The target is an anti-sigma factor antagonist from unclassified Spirochaetota, possibly a single domain of it.

Target sequence: MEKITIQKAKNLIEIHINGNLNIHSIDLLENKFRDVLSESGLTNTIIVNCEKLDSIDSSGLGMLISLSKQTEKKEIDFYLYGLSRKISALFDISNLDKYFKIISEEEYRSLKE

Starting nanobody, numbered sequentially along the chain: EVQLVESGGGLVQPGGSLRLSCAASGRTDDVTRVGWYRQAPGKGRELVAGIRVRLGKTGYADSVKGRFTISRDNAKNTLYLQMNSLRPEDTAVYYCAFRGRVTVNVPVSELTYWGQGTLVTVSS

Modelled complex:
């Protein structure tokens, strides 16, 4: 299974992070993200799908913050989806649940329509 | 809070033109994107044209490129859609939309302000 996979739709790009996001994998995510952001057109939403994200460290968290700032500069909405209970707890302790818009399953399905 | 009122819809023959207007009132300082959507009978709402507010960058759906032009008059707080070379498949209710900045405290469904819509019918 690829560690980072991309799904494109009309105005939305979904980025799946599979496995671990740490110092050894953040460059792959950044490179894929750069390719996604170089596209022009009507793309207005990026969802980072974390359903298969098993672990994340401080380097991974820093990368997500960096990507969120890049999307803000491009006026593209940035959402996280599918955090496990373990990773959600980490976000809560780090106050990152107050930084990232983490969307519900209902919101996720609504955006994909 | 933003209120949006569309106007300019109507009946037009294929090949004709229409200009839609969207007058916005209220606070727009948190708006990051503005655009026009359309919804044909029995179909979902689709983004037709948009402007990224801070960047000034425009974008168009492939089906309307070269025929439609989106523009904005900031002094009048008004969004326009110039629709040329209209086709029967352009028939739809057209909605303007102002999209607010994403925040953790606002549900996704509440970020977009919508007008009531204006009907465009393209028919012989």
């Amino acid at each position: 299974m690829e560690k980072i996979t991309i799904q494109k739709a009309k105005n939305l790009i979904e980025i799946h992070i599979n496995g671990n996001l740490n110092i050894h994998s953040i460059d792959l995510l950044e490179n894929k993200f750069r390719d996604v952001l170089s596209e022009s057109g009507l793309t207005n939403t990026i969802i980072v799908n974390c359903e298969k994200l098993d672990s994340i460290d401080s380097s991974g968290l820093g990368m997500l913050i960096s990507l969120s700032k890049q999307t803000e500069k491009k006026e593209i909405d940035f959402y996280l989806y599918g955090l496990s209970r373990k990773i959600s707890a980490l976000f809560d302790i780090s106050n990152l649940d107050k930084y990232f818009k983490i969307i519900s399953e209902e919101e996720y399905r609504s955006l994909k329509e | 809070e933003v209120q949006l009122v569309e106007s300019g819809g109507g009946l037009v023959q294929p090949g004709g033109s229409l200009r839609l207007s969207c007058a916005a009132s209220g606070r727009t300082d948190d708006v990051t994107r503005v655009g026009w959507y359309r919804q044909a009978p029995g179909k979902g709402r689709e983004l037709v044209a948009g402007i990224r507010v801070r960047l000034g960058k425009t974008g168009y759906a492939d089906s309307v490129k070269g025929r439609f032009t989106i523009s904005r008059d900031n002094a009048k707080n008004t969004l326009y859609l110039q629709m040329n070379s209209l086709r029967p498949e352009d028939t739809a209710v057209y909605y303007c939309a102002f999209r607010g900045r994403v925040t953790v405290n606002v549900p996704v469904s509440e970020l977009t302000y919508w007008g009531q819509g204006t009907l465009v019918t393209v028919s012989s």

All structures and changes in binding here are computational predictions, not measurements.

Design 1 makes T32→S in the binder's CDR1, and this form is predicted to grip the target less tightly than the start. Threonine and serine both merely graze the target's E75, and the binder's R52 even gains a hydrogen bond to that residue's backbone. The contacts do not explain the loss.

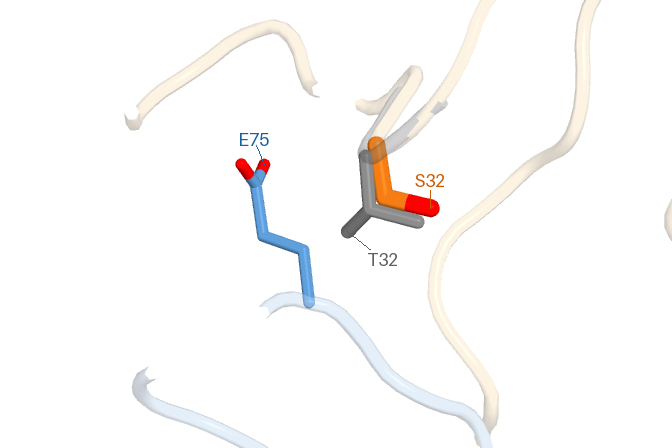
T32→S beside the target's E75, with the old side chain gray, the new one orange and target residues blue. Each close-up shows one of several predicted models, with close polar atoms joined by dashes; some don't hold up in repeat predictions, and the text doesn't count them.

Design 2 makes V108→R in CDR3, and predicted affinity falls steeply. Valine rests against the target's Y79, E107 and L111, with a backbone hydrogen bond to E107. With arginine, the model cannot place the binder reliably. A long, charged side chain probably suits this largely nonpolar contact poorly.

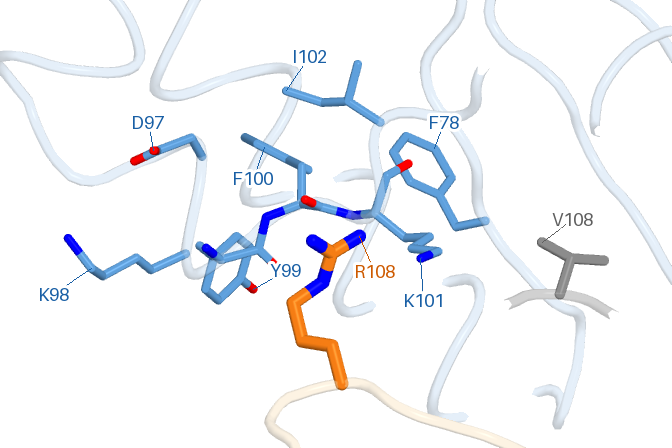
V108→R laid onto the earlier pose, with target F78 and D97 through I102.

Design 3 combines R99→N and P107→A in CDR3, and is expected to bind far worse than the running best, still the start. R99 forms a salt bridge with the target's D77 and a hydrogen bond to Y79, while P107 only brushes target K101 and E107. No dependable pose emerges. Losing the charge pair is a plausible cause, but so is loosening the loop by removing proline.

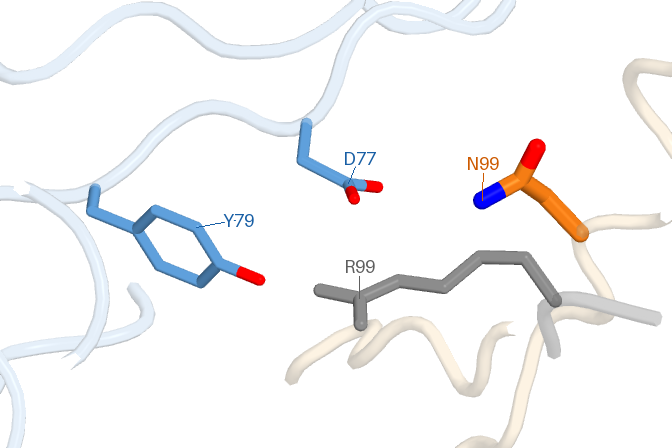
R99→N with target D77 and Y79.

Design 4 makes V108→I, which I'd call a predicted winner for binding. Isoleucine keeps valine's packing against the target's Y79, E107 and L111, along with the backbone hydrogen bond. Its extra carbon probably fills the same nonpolar space more completely. This becomes the running best.

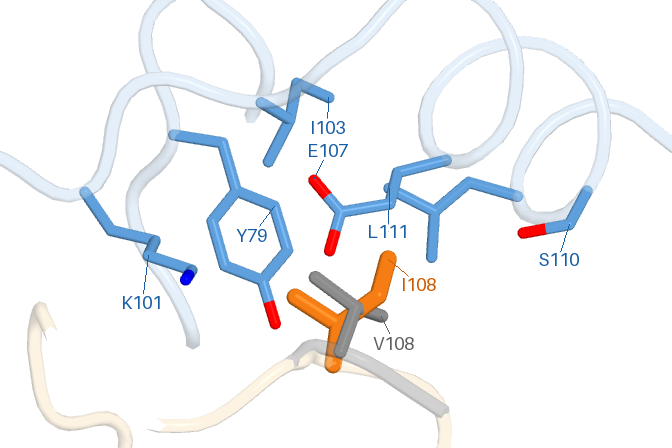
V108→I among target Y79, K101, I103, E107, S110 and L111.

Design 5 pairs V102→P with V104→P in CDR3, and the model estimates diminished binding. The prolines keep the valines' packing, position 102 against the target's D77, Y79 and K101, and position 104 against K98 and Y99. However, the backbone hydrogen bond from position 104 to target K101 disappears. Proline has no amide hydrogen to donate, which may explain the loss, though neither mutation is tested alone.

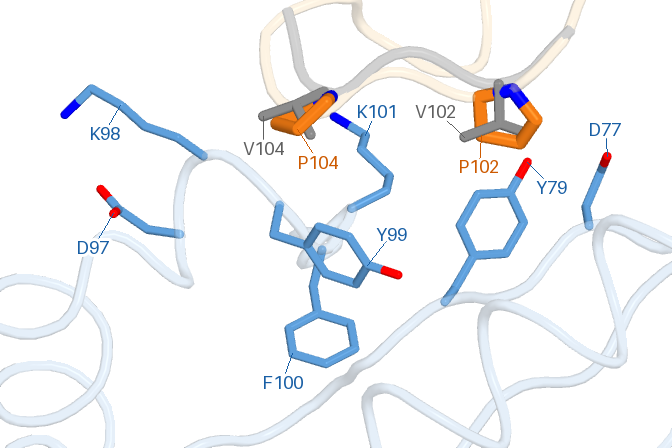
V102→P and V104→P with target D77, Y79 and D97 through K101.

Design 6 introduces R33→H in CDR1 and T103→L in CDR3, and the modelled binder plausibly binds better. Histidine keeps arginine's contact with the target's N44 and its hydrogen bond to the E75 backbone, but gives up the salt bridge to D77. The binder's R99 trades its hydrogen bond to target Y79 for bonds to N44, and its L55 gains packing against E75. Position 103 only skims target K101 before and after. This design cannot separate the two mutations, and both are carried forward.

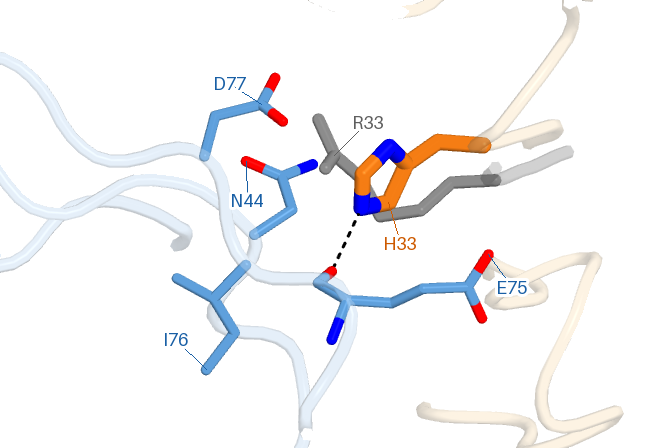
R33→H near target N44, E75, I76 and D77.

Design 7 makes L55→T in CDR2, and this form is predicted to grip far less tightly. Leucine lies against the target's K74 and E75, whereas threonine keeps only the backbone hydrogen bond to E75. The binder's H33 also loses its hold on N44 and E75, and its R52 leaves I76. Leucine's reach across the aliphatic stems of these charged residues seems to steady the neighboring contacts.

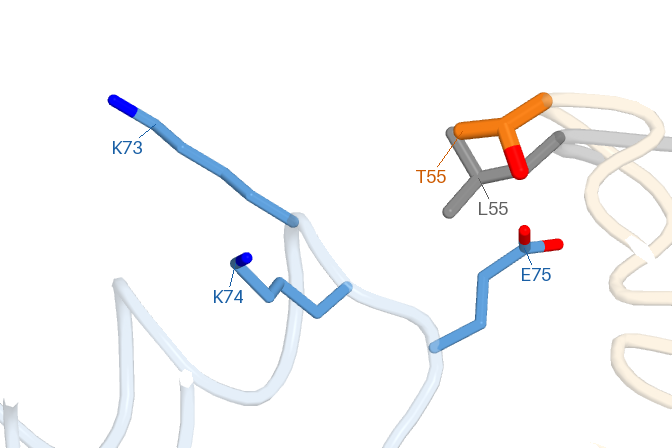
L55→T beside target K73, K74 and E75.

Design 8 combines T32→S with L55→D, and computed affinity drops sharply. The model finds no trustworthy pose. Aspartate replaces leucine's nonpolar surface with a negative charge near the target's E75, which is probably unfavorable. Serine at 32 already scores as a loss on its own, so both may contribute.

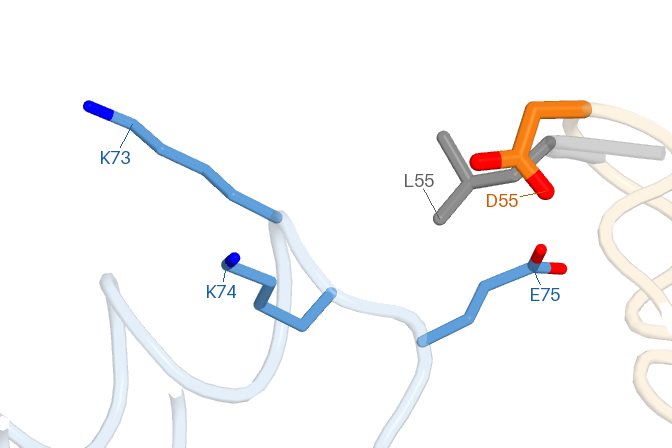
L55→D laid onto the earlier pose, with target K73, K74 and E75.

Design 9 makes V102→G, which is expected to bind worse than the running best. Glycine gives up valine's packing against the target's D77, Y79 and K101 and makes a backbone hydrogen bond to D77. New contacts from the binder's H33 to E75, and from its R52 to S40 and G41, apparently cannot compensate for the missing side chain.

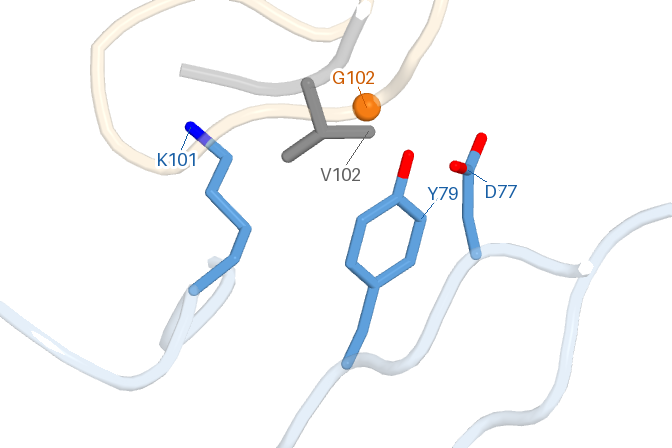
V102→G with target D77, Y79 and K101.

Design 10 makes G59→L in CDR2, which I'd call a predicted loser for binding. Despite its size, leucine has only glancing contact with the target's G41 and L42, as glycine does. The binder's H33 shifts its packing from N44 to E75, and its R99 loses a hydrogen bond to the N44 backbone. The added bulk may disturb the fit while offering little in return.

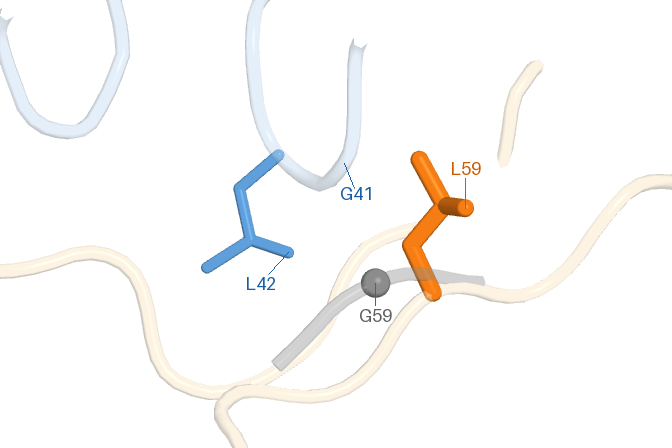
G59→L near target G41 and L42.

Design 11 pairs L55→F with R99→M, and the model estimates greatly diminished binding. No reliable pose is found. Methionine cannot reproduce R99's salt bridge to the target's D77 or its hydrogen bonds to N44 and T45. Phenylalanine may also fit poorly where leucine meets target K74 and E75, so the cause stays unresolved.

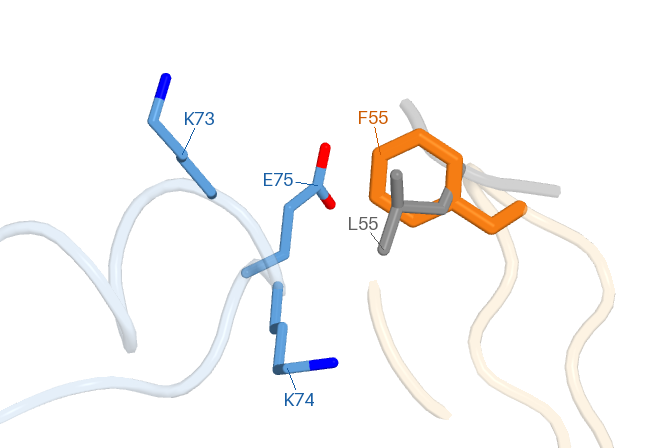
L55→F with target K73, K74 and E75.

Design 12 makes R52→F in CDR2, and the modelled binder plausibly binds far worse. Arginine hydrogen-bonds to the backbone of the target's T43 and K74 and leans on E75 and I76. The variant docks differently, with phenylalanine against target Y79, E107 and L111. An aromatic ring cannot donate those hydrogen bonds, which may be why the original pose is lost.

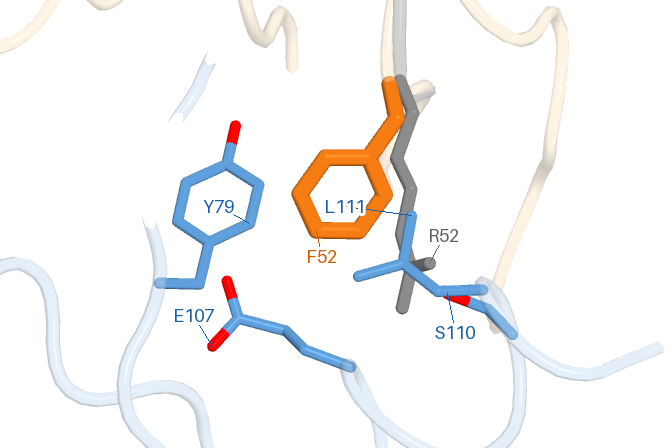
R52→F with the old binder laid onto the new pose, near target Y79, E107, S110 and L111.

Design 13 combines G59→A with I108→V, and this form is predicted to grip much less tightly. Alanine gains packing against the target's G41 and L42, while the binder's R52 bonds to the G41 backbone and leaves I76. Valine loses the contact with target K101 that isoleucine makes in the running best. That agrees with design 4, though alanine's share of the loss is unknown.

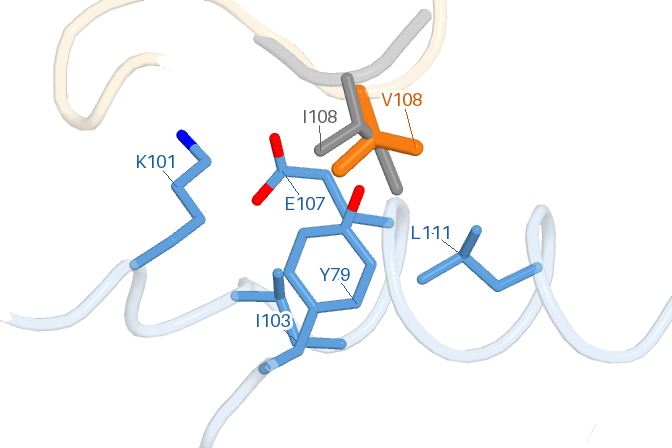
I108→V among target Y79, K101, I103, E107 and L111.

Design 14 makes R52→K, and predicted affinity increases. Lysine keeps the hydrogen bonds to the target's T43 and K74 backbone and the packing against E75, but no longer touches I76. The binder's H33 shifts its packing from N44 to E75. A slimmer positive donor may fit more comfortably, although the contacts show no clear gain. This becomes the running best.

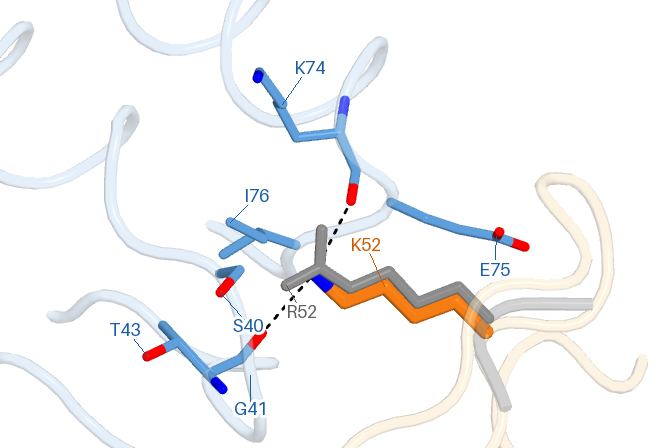
R52→K with target S40, G41, T43, K74, E75 and I76.

Design 15 makes L111→F in the binder's CDR3, and is expected to bind far worse than the running best. This leucine hardly reaches the target's Y79, yet phenylalanine leaves the model without a credible pose. So slight a contact does not explain the result, and the ring may instead disturb the loop's shape.

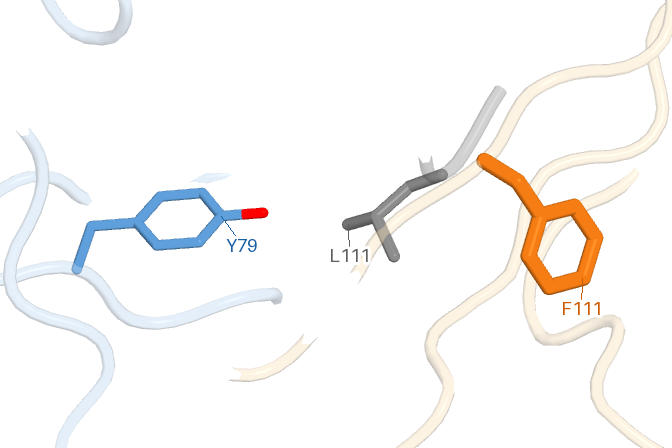
The binder's L111→F near target Y79.

Design 16 makes H33→R, which I'd call a predicted loser for binding. Arginine restores the salt bridge to the target's D77 and contacts N44, but gives up histidine's packing and hydrogen bond at E75. Elsewhere, new contacts to target E75 and Y79 come with losses from the binder's L47 to N11, L55 to E75 and R99 to N44. This single change supports histidine at 33: an extra salt bridge need not improve the whole interface.

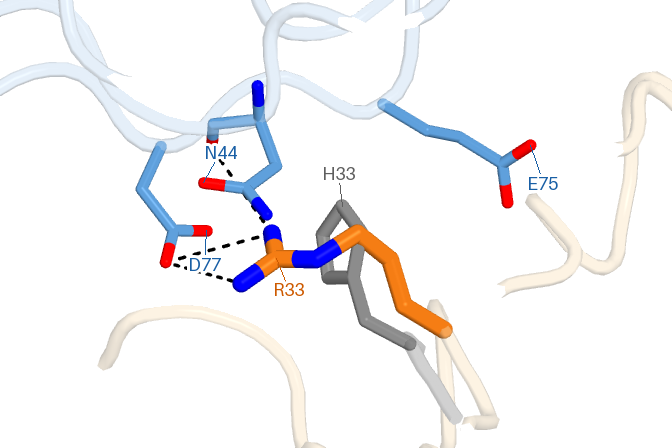
H33→R with target N44, E75 and D77.

The overall best is design 14, which carries R33→H, R52→K, T103→L and V108→I. It has a confidently modelled interface and is predicted to bind far better than the start.

Final sequence: EVQLVESGGGLVQPGGSLRLSCAASGRTDDVTHVGWYRQAPGKGRELVAGIKVRLGKTGYADSVKGRFTISRDNAKNTLYLQMNSLRPEDTAVYYCAFRGRVLVNVPISELTYWGQGTLVTVSS

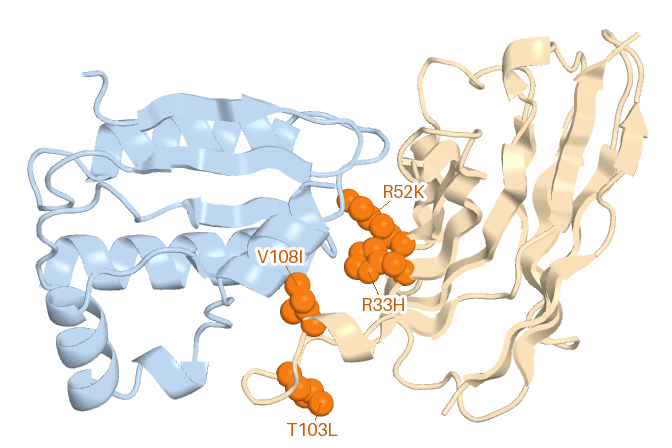
The final complex, with the target pale blue, the binder pale orange and side chains that differ from the start as orange spheres.

The predictions favor a binder that combines backbone hydrogen bonds with well-sized aliphatic side chains. Around the target's T43, K74 and E75, they favor histidine at binder position 33, a slim positive donor such as lysine at 52, and leucine at 55. Arginine at 99 pairs with target D77 and bonds to N44 and T45, though it is never replaced alone. Along the target's Y79, K101, E107 and L111, the preferred arrangement is valine at binder position 102, isoleucine at 108, and backbones at 104 and 106 free to bond to K101.

The predictions argue against charge at binder position 108, short polar residues at 55, aromatic rings at 52 or 111, glycine at 102, and prolines at 102 and 104 together. Even positions with little contact deserve care, as the model prefers the original T32 and G59.